The binder, a nanobody, covers a surface of a YbjN domain-containing protein from the TACK group that is built mostly from β-strands and their connecting loops. Hydrophobic side chains lie there beside several acidic ones.

Target sequence: MLSEDLVKKVKDILDGMNVRYEEGKVKDATFLISLWRTDKWDELEIDIVISPGNLVVLFSTLPVSSEGRENWLLNKNWDYNFAHFATDISGNVIVVSNIRGEDVSEELMRLSLASIIRAADDLKEAIEEESGNTIR

Starting nanobody: QVQLQESGGGLVQAGGSLRLSCAASAANLDNLTMGWYRQAPGKERAAAAAAFGDGSTFAADSVKGRFTISRDNAKNTVYLQMNSLKPEDTAVYYCAARSYSDPGYSYWGQGTQVTVSS

All structures and changes in binding described here are computed predictions, not measurements. Residues are numbered sequentially along each chain, without an antibody numbering scheme. Each variant changes one binder residue and is compared with the parent sequence, the best design up to that point.

## Asp30Glu

Asp30, in CDR1, only grazes the target's Val26 and Lys27. When Asp30Glu is modeled, the complex is essentially unaffected, and the parent sequence stays. The longer acid makes no firmer contact, which probably explains the indifference.

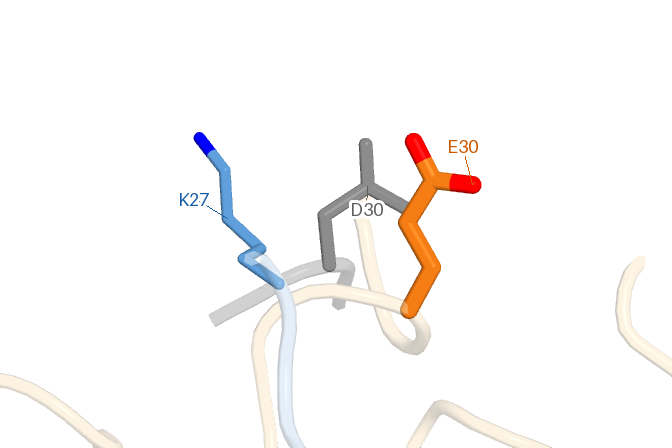
Asp30Glu beside target Lys27, with the old side chain gray, the new one orange and target residues blue. Throughout, dashed lines are the polar contacts of just the one model drawn; some don't hold up in repeat predictions, and the text doesn't count them.

## Ser106Gln

Ser106, in CDR3, rests against the target's Asp88, and its backbone hydrogen-bonds to target Ser90. Once Ser106Gln is introduced, the binder is predicted to be neither tighter nor weaker, so serine stays. Glutamine keeps both contacts and adds a hydrogen bond to target Thr61. Binder Pro103 loses touch with target Val96, possibly offsetting that gain.

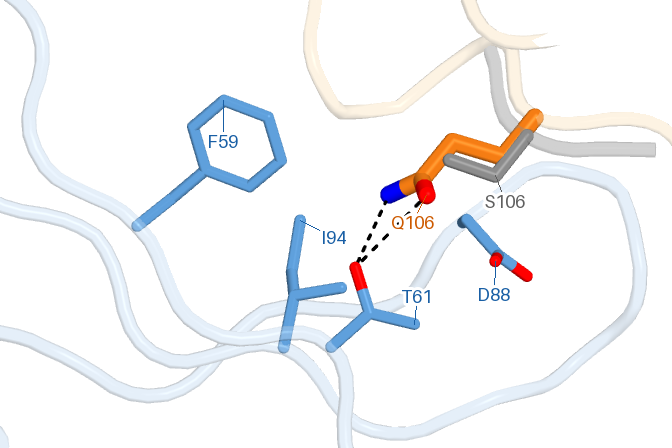
Ser106Gln with target Phe59, Thr61, Asp88 and Ile94.

## Arg98Phe

Arg98, in CDR3, forms salt bridges with the target's Glu45 and Asp47 and a hydrogen bond with its Thr61. Arg98Phe appears beneficial to predicted binding and enters the parent sequence. The polar contacts give way to packing on target Phe31, which binder Thr33 now also meets. Burying an aromatic ring here may be worth more than salt bridges, which carry a cost in shed water.

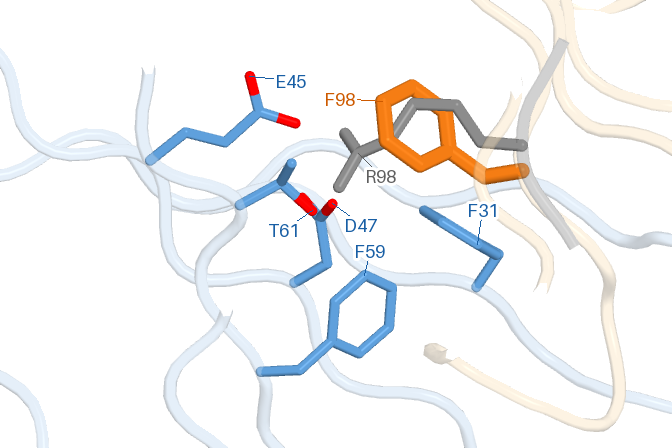
Arg98Phe with target Phe31, Glu45, Asp47, Phe59 and Thr61.

## Phe52Leu

Phe52, in CDR2, lies against the target's Glu23, Gly24, Phe31 and Ile33. The Phe52Leu variant is predicted to bind far less avidly than the parent sequence and is dropped. Leucine keeps Gly24 and Phe31 and reaches Val26, but loses Glu23 and Ile33. A branched side chain probably cannot cover this patch as a flat ring does.

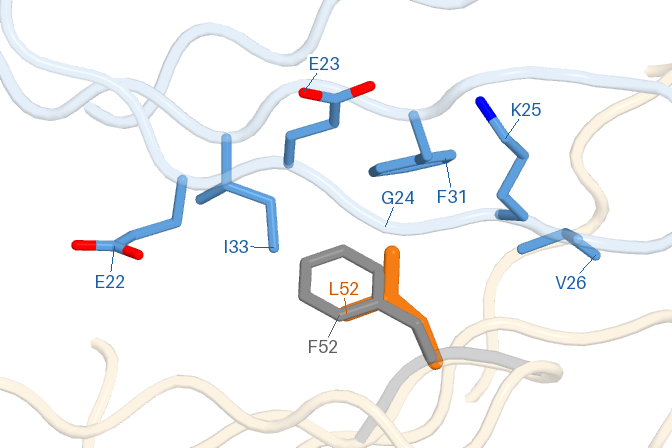
Phe52Leu with target Glu22 through Val26, Phe31 and Ile33.

## Ser106Met

Binder Ser106 still contacts the target's Asp88 and Ser90. When Ser106Met is modeled, the complex is greatly destabilized, and the change is discarded. Methionine leans on target Thr61 but gives up both original contacts. Glutamine is similar in length and was tolerated, so polarity may matter more than size.

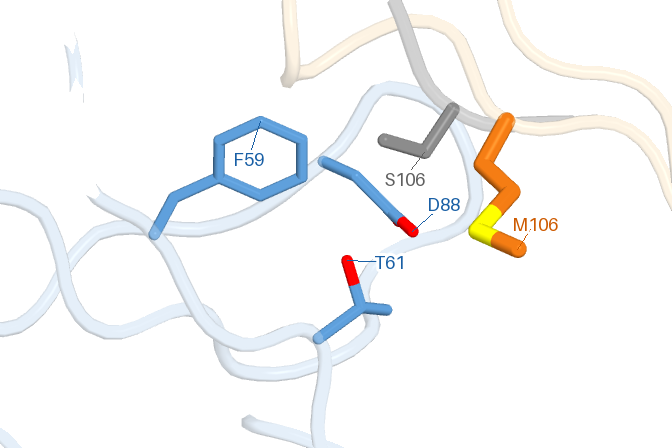
Ser106Met with target Phe59, Thr61 and Asp88.

## Thr33Trp

Thr33, in CDR1, touches the target's Phe31. Once Thr33Trp is introduced, the nanobody is predicted to be a much weaker binder, so threonine stays. Tryptophan spreads over target Val26, Phe31, Ile33 and Asp47. Despite that wider contact, the rigid ring may crowd the site and cover Asp47 without balancing its charge.

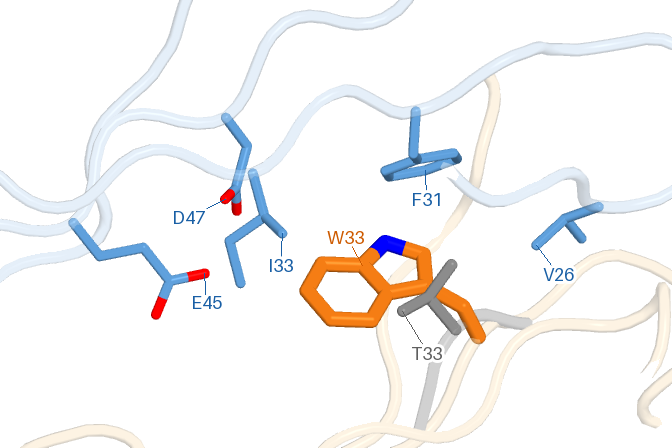
Thr33Trp with target Val26, Phe31, Ile33, Glu45 and Asp47.

## Phe98Leu

The binder's Phe98 sits against target Phe31. Phe98Leu appears detrimental to predicted binding and is not kept. Leucine only brushes Phe31, Glu45 and Asp47 on the target. It supplies neither the ring's packing nor arginine's salt bridges, suggesting that hydrophobicity alone is not enough.

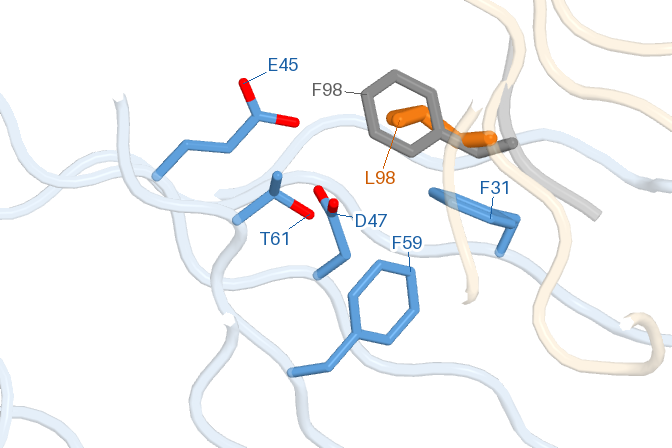
Phe98Leu with target Phe31, Glu45, Asp47, Phe59 and Thr61.

## Ser106Val

Ser106Val replaces the CDR3 serine that meets the target's Asp88 and Ser90. This variant is expected to bind less avidly than the parent sequence and is set aside. Valine still touches Asp88, but the backbone hydrogen bond to Ser90 disappears, as it does with methionine. A nonpolar side chain may sit poorly beside the acid and shift the loop.

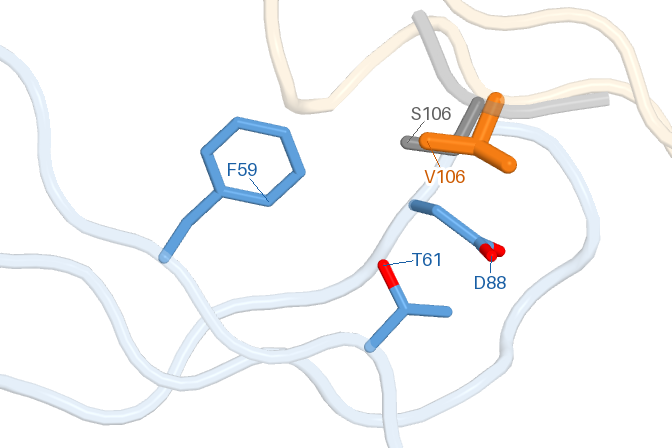
Ser106Val with target Phe59, Thr61 and Asp88.

## Leu32Tyr

Leu32, in CDR1, makes only glancing contact with the target's Val26. When Leu32Tyr is modeled, the complex is stabilized, and the change joins Arg98Phe in the parent sequence. Tyrosine touches Val26 just as lightly, so the contacts do not explain the gain. An effect on the loop's own shape is possible.

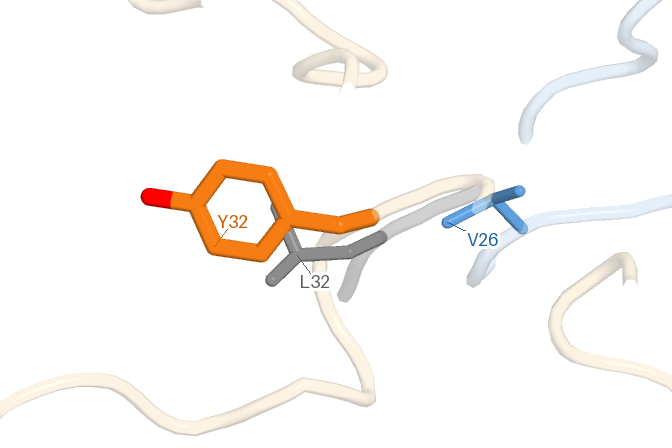
Leu32Tyr beside target Val26.

## Asp54Gly

Asp54, in CDR2, rests on the target's Gly24 and Lys25, and hydrogen-bonds to the Lys25 backbone through both its main chain and its side chain. Once Asp54Gly is introduced, predicted binding becomes weaker, so aspartate stays. Glycine holds no lasting contact with the target. Losing the side chain and loosening the loop probably releases this grip on the strand.

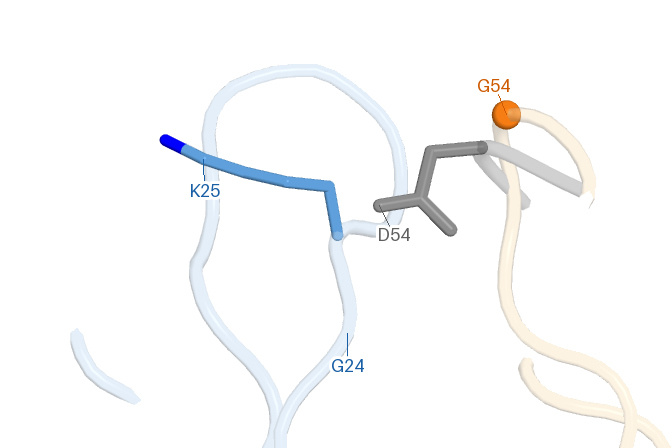
Asp54Gly with target Gly24 and Lys25.

## Tyr100Trp

Tyr100, in CDR3, lies over the target's Val26, Lys27 and Ala29. Tyr100Trp appears inconsequential for predicted binding and is not adopted. Tryptophan covers the same residues, so either ring seems to suffice.

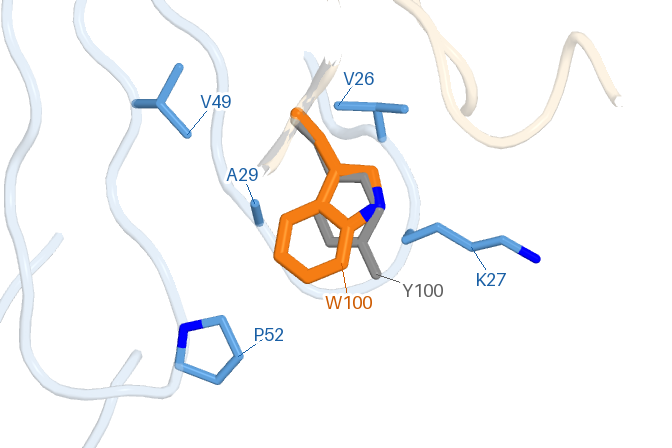
Tyr100Trp with target Val26, Lys27, Ala29, Val49 and Pro52.

## Ser106Ala

In the current parent sequence, Ser106 holds the target's Ser90 through a backbone hydrogen bond. The Ser106Ala variant is predicted to bind less avidly and is dropped. That bond goes, along with the one between the backbones of binder Gly104 and target Ile89. Alanine is small, so the missing hydroxyl is a likelier cause than crowding.

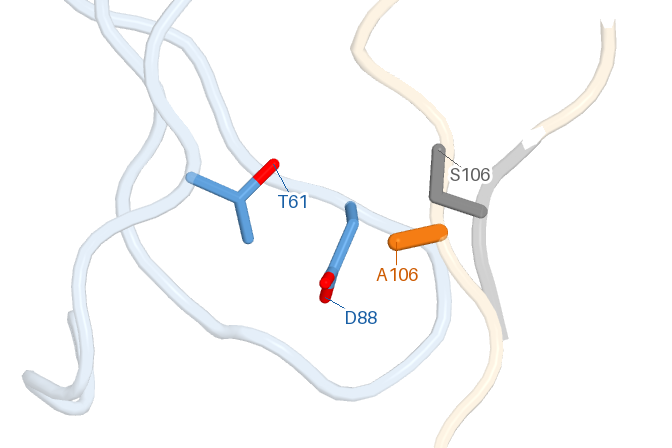
Ser106Ala with target Thr61 and Asp88.

## Gly53Tyr

Gly53, in CDR2, makes a backbone-to-backbone hydrogen bond with the target's Lys25. When Gly53Tyr is modeled, the complex is strongly destabilized, and glycine stays. The bond survives, but the ring finds no packing partner, and binder Asp54 slips off target Gly24. These small shifts hardly account for the loss; the loop may need a backbone shape that glycine adopts most easily.

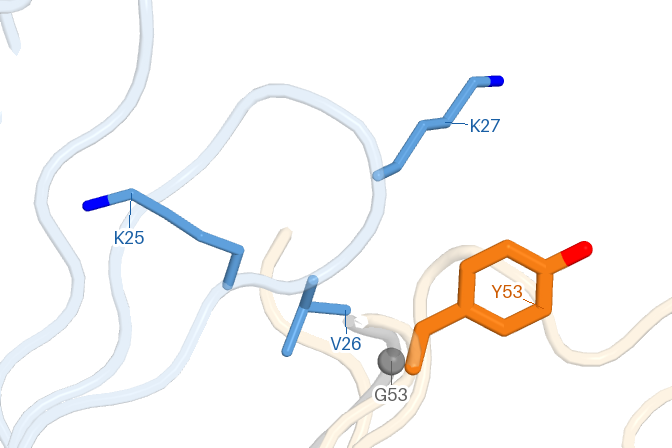
Gly53Tyr with target Lys25, Val26 and Lys27.

## Ala50Ser

Ala50, in CDR2, just reaches the target's Ile33. Once Ala50Ser is introduced, the modeled binder is neither tighter nor weaker, and alanine remains. Serine's contact is equally faint, and its hydroxyl apparently finds no partner on the target.

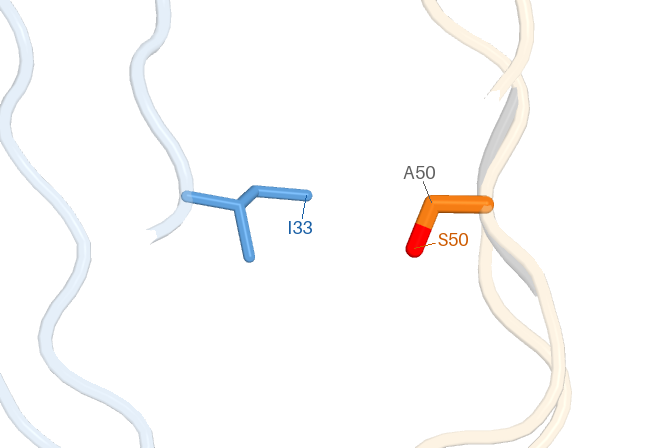
Ala50Ser beside target Ile33.

## Phe52Tyr

Phe52Tyr adds a hydroxyl to the CDR2 ring that covers the target's Glu23, Gly24, Phe31 and Ile33. The change appears highly detrimental to predicted binding and is discarded. The variant cannot be placed reliably on the target, so its contacts are unknown. Together with the leucine result, this suggests a close-fitting site with little room for an added polar group.

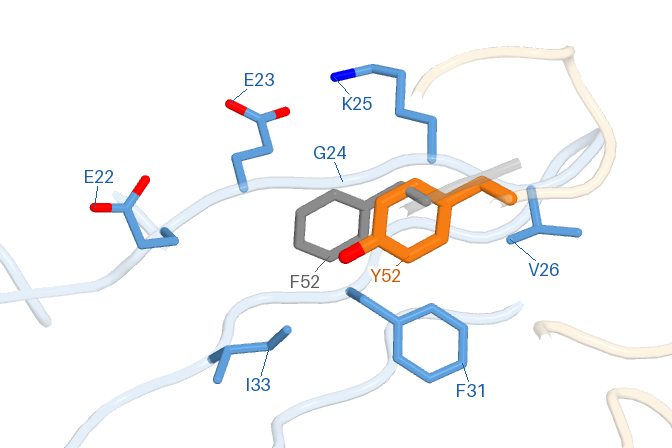
Phe52Tyr with target Glu22 through Val26, Phe31 and Ile33.

## Thr33Arg

Binder Thr33 still touches only the target's Phe31. The Thr33Arg variant is predicted to bind more avidly and becomes the parent sequence. Arginine lies along target Phe31 and Ile33 and forms salt bridges with Glu45 and Asp47, the acids that binder Arg98 once held. Binder Phe98 leaves Phe31, while binder Tyr100 gains it. Unlike tryptophan, arginine can bend across the hydrophobic patch and end in a matching charge, which likely explains the gain.

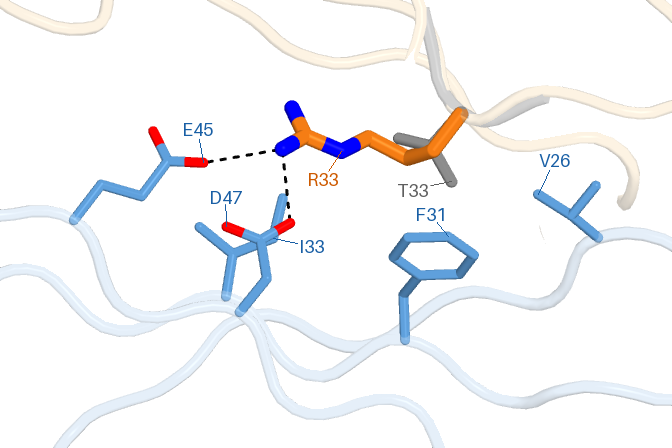
Thr33Arg with target Val26, Phe31, Ile33, Glu45 and Asp47.

## Phe58Tyr

Phe58, in CDR2, rests on the target's Glu22. When Phe58Tyr is modeled, the complex is essentially unaffected, so phenylalanine stays. Tyrosine makes the same contact, and its hydroxyl may simply face solvent.

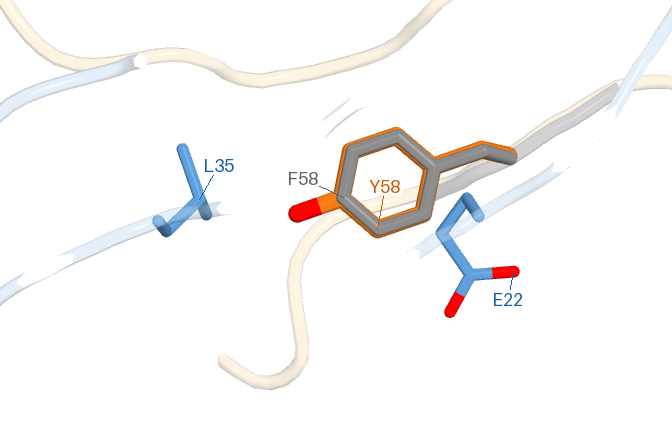
Phe58Tyr with target Glu22 and Leu35.

## What the target favors

The best design carries Leu32Tyr/Thr33Arg/Arg98Phe. It is predicted to bind far better than the starting nanobody, and its interface is modeled with confidence.

Final sequence: QVQLQESGGGLVQAGGSLRLSCAASAANLDNYRMGWYRQAPGKERAAAAAAFGDGSTFAADSVKGRFTISRDNAKNTVYLQMNSLKPEDTAVYYCAAFSYSDPGYSYWGQGTQVTVSS

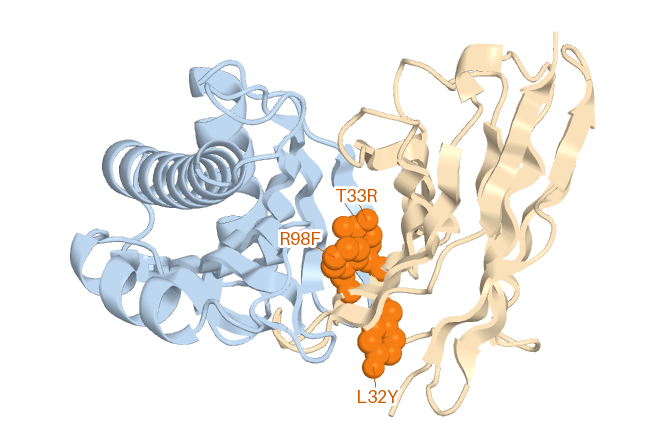
The final complex, with the target pale blue, the binder pale orange and the side chains that differ from the start as orange spheres.

The predictions favor covering the target's hydrophobic strand residues while pairing the acids beside them. Binder Phe52 covers target Phe31 and Ile33, and binder Arg33 crosses the same patch to reach Glu45 and Asp47. Binder position 98 prefers phenylalanine, which ends up against target Phe59. Tyrosine or tryptophan serves at binder position 100, and tyrosine is favored at 32 for reasons that remain unclear.

Backbone hydrogen bonds hold the edges. The predictions favor binder Gly53 and Asp54 against target Lys25, and a polar residue at binder position 106 near target Asp88 and Ser90: serine, or glutamine, which was tried only before Arg98Phe. Conservative changes at binder positions 30, 50 and 58 make little predicted difference.

The binder changes to avoid, by these predictions, are leucine or tyrosine at 52, a bulky ring at 33 or 53, glycine at 54, leucine at 98 and nonpolar side chains at 106.